Nanobody recognition of a Harpellales 4a-hydroxytetrahydrobiopterin dehydratase

The nanobody covers a surface of the Harpellales 4a-hydroxytetrahydrobiopterin dehydratase that runs from a helix, across a loop, onto neighboring strands. All structures and binding outcomes described here came from computation, not experiment.

Target sequence: MSSLQPAVSKLTDEERNTLLQPLLKNGWNLCPDQDACYREFDFNSFTSVMGFLTLVSFKAEKLDHHPEWTNKHTHVYMKWSTHDANGLTKRDISMMNYINSLKLDLKN

Starting nanobody: QVQLVESGGGLVQAGGSLRLSCAASGITFSTSNMAWYRQDPGKQRALVARIFARGFTVYDDSVKGRFTISRDNAKNTVHLQMNSLKPEDTAVYYCNASDPRRRGLYWGQGTQVTVSS

The predicted pose of the binder on its target:
């Protein structure tokens, strides 16, 4: 049985000010040529990377909204956008807020 | 190879000003998002200000109205004008560069800012 999901819309200007701006202040970057956010992570260990990606994977599957990522050694690049909306939506916001709620074992 | 070289840190009295500069090489500066971060002892680096490749800026709430980030694409430099400095602004400040096509976090060596009361 397939589930129906409501249509998703790009973030409005107001939503960008209230929902996106806090994320841009807290680790997330705008892509220069796409309506998308990305963040790069340098973890202390590969074990920490796998724990992080596992938690993100579980949440992504629960929300049916998945990132693009690349992992090399202890480095992770992760990008969020909503293909059907050709841009950022509240689904991207939800995932980025979830990630920011995690205690990340980052280098520094 | 990417290099980010900070300058302009130092000791200043409260209420004073400093201008930090970061010279970037080995990146495509025009498509890079540039930022200043600070680090307090025992803490992770925290964003102070970011200027995106297209000129949009974001600031930590504690520095809004006092700090201004700017970029000069012709000289491959990013600056942080720090006005009305307070003792709590004391930290090591790092230049940061990010370009989604290169993959990697790039950091400078850091420059110390010390604000005396």
């Amino acid at each position: 049985m397939s589930s129906l999901q409501p249509a998703v819309s790009k973030l409005t200007d107001e939503e960008r000010n209230t929902l996106l701006q806090p994320l841009l202040k807290n680790g997330w970057n705008l892509c220069p040529d796409q309506d998308a956010c990305y963040r790069e992570f340098d973890f202390n260990s590969f074990t920490s990377v796998m724990g992080f990606l596992t938690l993100v994977s579980f949440k992504a599957e629960k929300l049916d909204h998945h990132p693009e990522w690349t992992n090399k050694h202890t480095h992770v690049y992760m990008k969020w956008s909503t293909h059907d909306a050709n841009g950022l939506t509240k689904r991207d916001i939800s995932m980025m807020n979830y990630i920011n709620s995690l205690k990340l074992d980052l280098k520094n | 190879q990417v290099q980010l070289v900070e300058s302009g840190g130092g000791l200043v009295q409260a209420g004073g000003s400093l201008r930090l500069s970061c010279a970037a090489s080995g990146i495509t500066f025009s498509t890079s998002n540039m930022a200043w971060y600070r680090q307090d002892p025992g803490k992770q680096r925290a964003l102070v200000a970011r200027i995106f490749a297209r000129g949009f800026t974001v600031y930590d709430d504690s520095v809004k109205g006092r700090f201004t980030i700017s970029r000069d694409n012709a000289k491959n430099t990013v600056h942080l004008q720090m006005n009305s400095l307070k003792p709590e602004d004391t930290a090591v400040y790092y230049c940061n560069a990010s370009d989604p096509r290169r993959r990697g976090l790039y950091w400078g060596q850091g420059t110390q800012v010390t604000v005396s009361s």

Numbering is sequential along each chain and follows no antibody scheme. In the starting model, the binder's CDR2 lay against the target's helix (Q21, L24) and loop (N29, L30, P32), while CDR3 reached the strand residues Y38, E40, T70 and Y77. Every change was made in the nanobody, and each candidate was built on and compared with the parent sequence, the best design up to that point.

Candidate 1. P100Y replaced a CDR3 proline that rested against target P32, Y38 and Y77. Predicted binding was essentially unchanged, and the parent sequence was kept. The tyrosine touched target C31, P32, D33 and Y38 and hydrogen-bonded to D33, but did not retain the Y77 contact. These gains and losses may have offset each other.

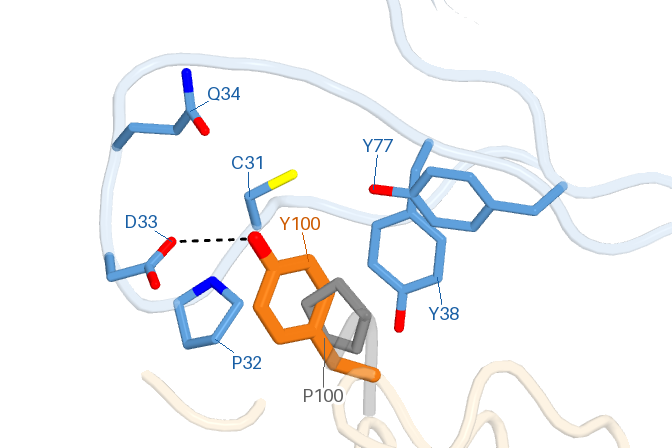
P100Y is shown near target C31, P32, D33, Y38 and Y77, with the old side chain gray, the new one orange and target residues blue. Only one of the repeated predictions is pictured each time, with dashes for its possible hydrogen bonds; the text counts only contacts that most of the models share.

Candidate 2. G104P altered a CDR3 glycine whose backbone hydrogen-bonded to target E40. The change was predicted to impair binding severely and was discarded. No reliable binding mode emerged. Proline restricts the backbone and lacks an amide hydrogen, either of which could have disturbed the loop's approach to the strand.

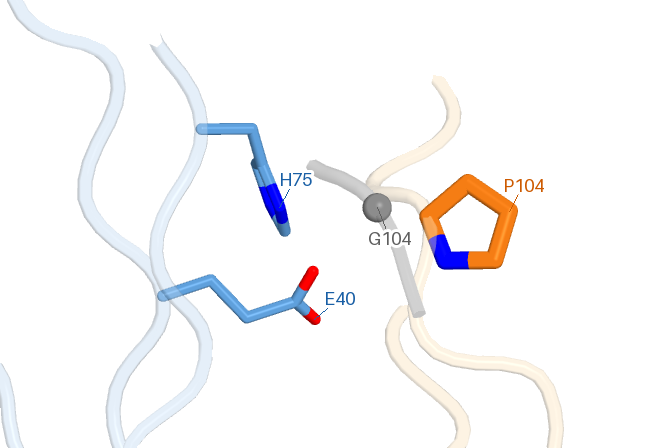
G104P is shown beside target E40 and H75.

Candidate 3. S98H/G104Q combined two CDR3 changes. Binder S98 had hydrogen-bonded to target Y38 and E40, and G104 to E40. The pair was computed to be highly unfavorable and was dropped. The model could not place the nanobody with confidence. Two larger side chains may have crowded the strands, although their effects could not be separated.

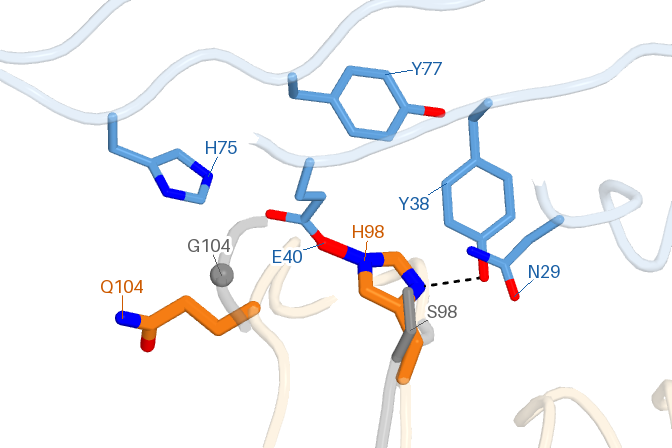
S98H/G104Q is shown with target Y38, E40, H75 and Y77.

Candidate 4. F52L/L105F exchanged a CDR2 ring lying on target L24, N29 and L30, and a CDR3 leucine touching target E40 and F41. This candidate was a far poorer predicted binder, so the parent sequence stood. Its docking was uncertain. Lost aromatic packing at 52 or added bulk at 105 could have been responsible.

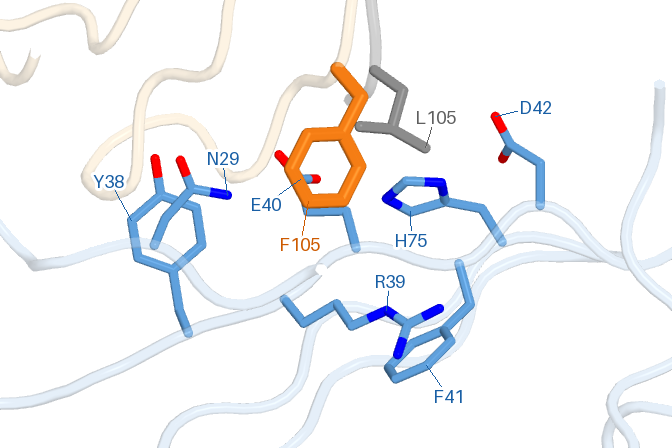
L105F, laid onto the earlier design's pose, is shown near target E40, F41 and D42.

Candidate 5. Y59D/R103L changed a CDR2 tyrosine that only grazed target K25 and a CDR3 arginine that hydrogen-bonded to target T70 and lay against Y77. Together they were predicted to destabilize the complex greatly, and neither was kept. No dependable structure resulted. Leucine cannot supply arginine's side-chain hydrogen bonds, but the new aspartate may also have contributed.

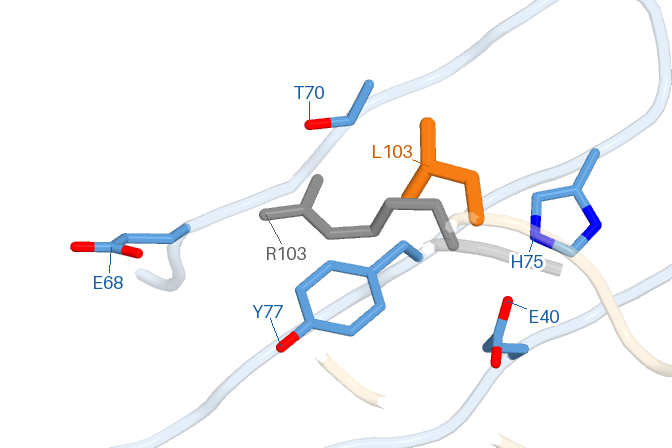
R103L is shown among target E68, T70, H75 and Y77.

Candidate 6. F52L/G104S altered the ring covering target L24, N29 and L30, along with the glycine bonded to target E40. By the model, this nanobody was much less likely to bind, and it was set aside. Its position on the target was unresolved. Sharing F52L with candidate 4 cast suspicion on that change without isolating it.

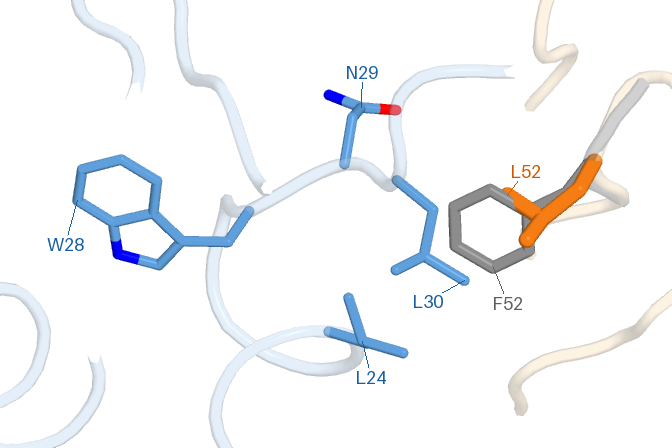
F52L, overlaid on the earlier design's pose, is shown with target L24, N29 and L30.

Candidate 7. V58P/G104L replaced a CDR2 valine in contact with target L24 and, again, the glycine beside target E40. The combination was computed to be strongly unfavorable, leaving the parent sequence in place. No convincing complex was found. Proline may have distorted the binder's strand, or leucine may have been too large at 104.

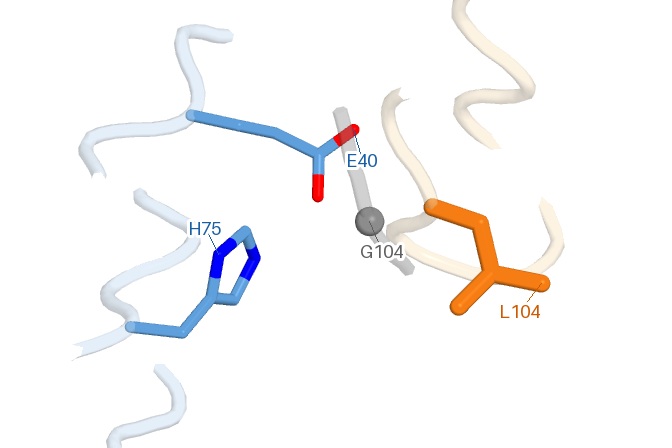
G104L, placed on the earlier design's pose, is shown near target E40 and H75.

Candidate 8. F52N changed only the phenylalanine that covered target L24, N29 and L30. It was predicted to impair binding and was not adopted. The binding orientation became uncertain. A small polar amide probably could not replace a broad ring on this partly hydrophobic patch.

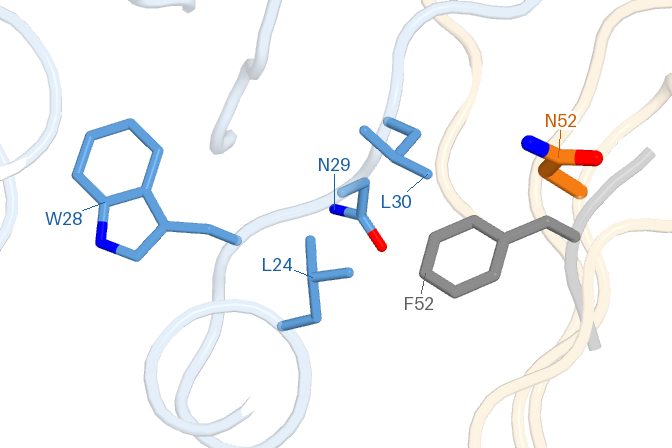
F52N is shown facing target L24, W28, N29 and L30.

Candidate 9. N33T/G104A changed a CDR1 asparagine that hydrogen-bonded to target Y38 and the L30 backbone, together with the glycine bonded to target E40. The result was a better predicted binder and became the parent sequence. Binder T33 kept the Y38 bond and packed against target N29 while giving up the L30 bond, and A104 preserved the backbone bond to E40. Elsewhere, binder R50 and R103 gained hydrogen bonds to target L24 and H75, respectively, while S98 lost some of its own. The compact replacements may have let the loops settle more closely, but neither could be credited alone.

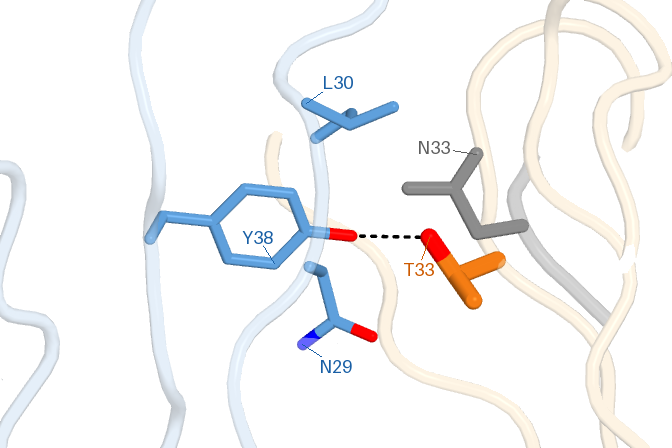
N33T is shown with target N29, L30 and Y38.

Candidate 10. D99H replaced a CDR3 aspartate that made only marginal contact with target E40. It was predicted to destabilize the complex markedly and was rejected. The model gave no trustworthy arrangement. The contacts did not explain this loss, though the aspartate may have supported the loop's shape.

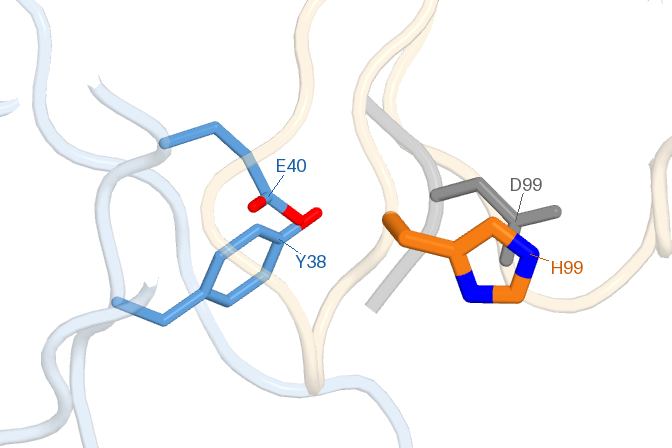
D99H, superposed on the earlier design's pose, is shown near target Y38 and E40.

Candidate 11. V58M/P100W enlarged a valine that now touched target L24 and K25, and a proline resting on target Y38. The model rated this candidate far less likely to bind, and it went no further. Its interface could not be defined. Either the longer methionine or the wide indole ring may have fitted poorly.

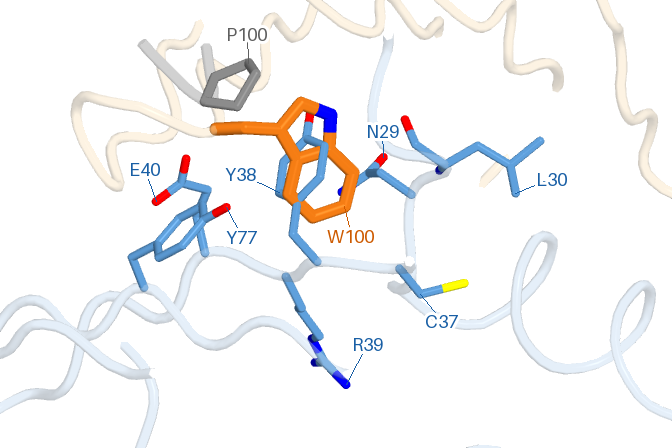
P100W, laid onto the earlier design's pose, is shown near target L30, Y38 and Y77.

Candidate 12. F52G/S98M removed the ring over target L24, N29 and L30 and lengthened a serine whose backbone bonded to target Y38. These changes were predicted to impair binding greatly, and both were discarded. No credible docking remained. Loss of the ring was a plausible cause, given candidate 8, although methionine may have added crowding.

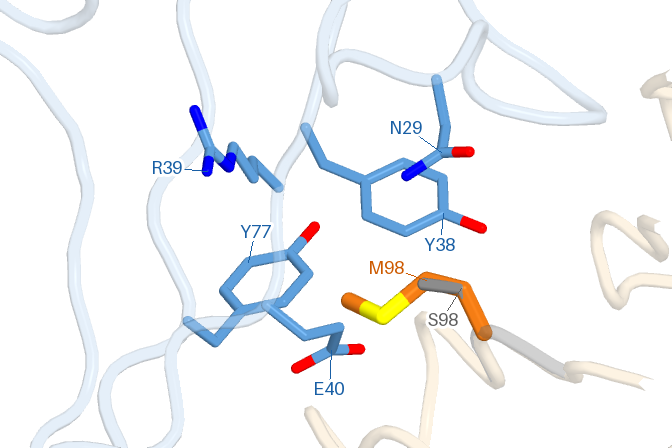
S98M, overlaid on the earlier design's pose, is shown beside target Y38, E40 and Y77.

Candidate 13. F56E/P100Y replaced a CDR2 phenylalanine touching target Q21 and L24, and the proline on target Y38. The pair was predicted to improve binding greatly and was carried into the parent sequence. Binder E56 packed against target L30, while Y100 spanned target C31, P32, D33, Y38 and Y77 and hydrogen-bonded to D33. The A104 backbone bond to target E40 disappeared, so it was apparently dispensable. Unlike in candidate 1, the tyrosine reached Y77. Since P100Y alone had been neutral, the gain could have come from F56E, from the pairing, or from how tyrosine fitted after N33T/G104A.

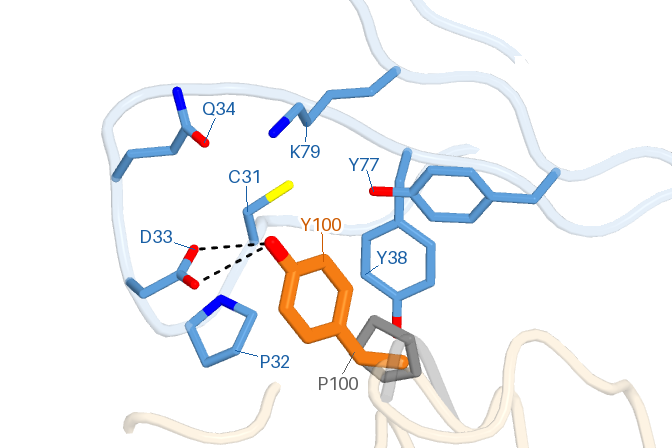
P100Y is shown with target C31, P32, D33, Y38 and Y77.

Candidate 14. Y100R replaced the tyrosine that bridged the target's loop and strands and bonded to its D33. This made a much poorer predicted binder, and the tyrosine was retained. Arginine formed a salt bridge with target D33 and still touched C31, P32 and Y38, but lost Y77 and approached the positively charged K79. Binder E56 also lost contact with target L30. Repulsion and reduced aromatic packing probably outweighed the salt bridge.

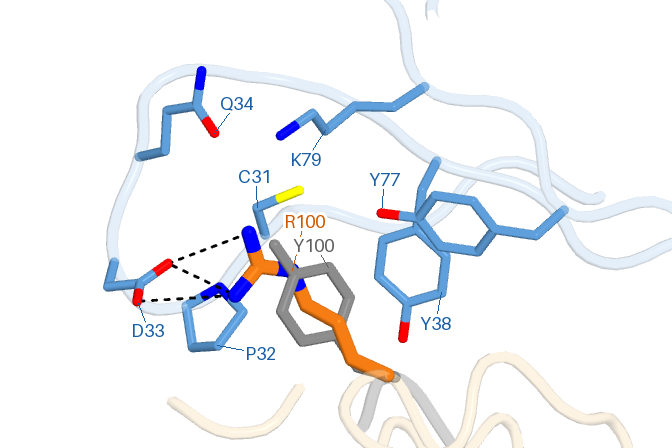
Y100R is shown among target D33, Y38, Y77 and K79.

Candidate 15. R50S/A104D changed a CDR2 arginine that hydrogen-bonded to target N29 and the L24 backbone, and an alanine just brushing target E40 and H75. The computed effect was strongly unfavorable, so the parent sequence remained. The nanobody had no well-defined placement. Serine was probably too short to keep both bonds, and aspartate may have been repelled by E40, but neither change was tested alone.

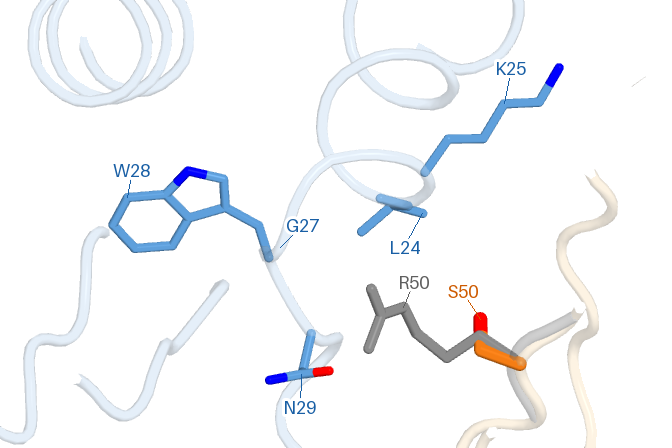
R50S, placed on the earlier design's pose, is shown near target L24, K25 and N29.

Candidate 16. R101Y altered a CDR3 arginine with no persistent target contact. It was predicted to stabilize the complex and was kept. The tyrosine only skimmed target D33, while binder T33 gained a backbone hydrogen bond to target Y38. So little direct contact did not readily explain the gain, which may have arisen through loop conformation.

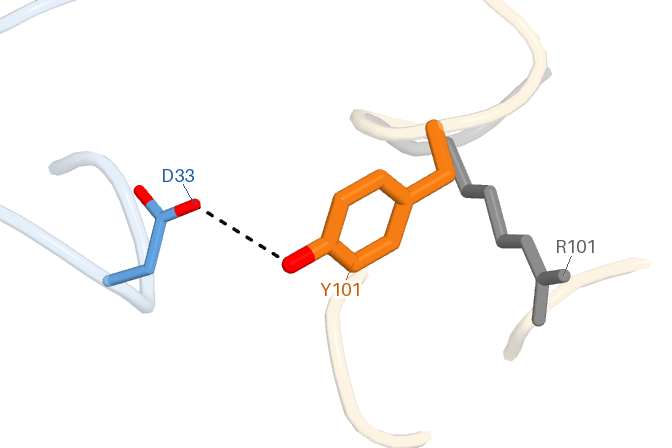
R101Y is shown near target D33.

Candidate 16 was the best design overall. Carrying N33T/F56E/P100Y/R101Y/G104A, it was a far better predicted binder than the starting nanobody, and its interface was modelled with confidence.

Final nanobody: QVQLVESGGGLVQAGGSLRLSCAASGITFSTSTMAWYRQDPGKQRALVARIFARGETVYDDSVKGRFTISRDNAKNTVHLQMNSLKPEDTAVYYCNASDYYRRALYWGQGTQVTVSS

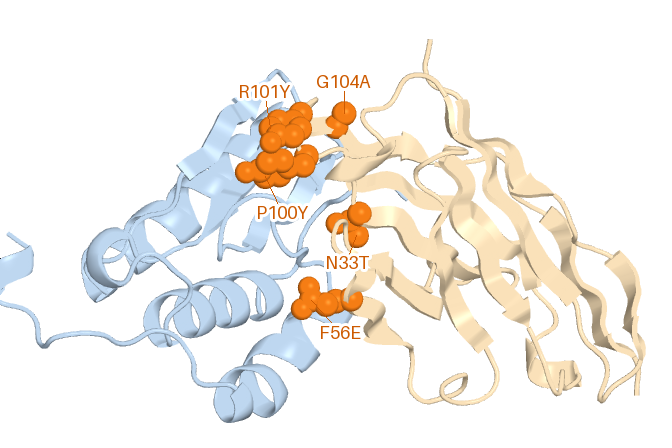
The whole final complex is shown with the target pale blue, the binder pale orange and side chains that differ from the start as orange spheres.

The predictions favored two aromatic anchors on the binder: F52 over target L24, N29 and L30, and Y100 across target C31 to D33, Y38 and Y77. Long polar side chains flanked them. Binder R50 bonded to target L24 and N29, R54 to the P32 backbone, and R103 to T70 and H75, with a salt bridge to E68. Framework D61 paired with target K25. These polar roles rested mainly on modelled contacts, as none was tested singly.

Near target Y38 and E40, the favored binder residues were small: T33, S98, and glycine or alanine at 104. The best design also kept V58 against the helix and carried E56 and Y101. The predictions argued most directly against asparagine at 52, histidine at 99, proline at 104, and arginine at 100, close to target K79. Combinations that otherwise removed the ring at 52, enlarged 98, or went beyond alanine at 104 were also consistently disfavored.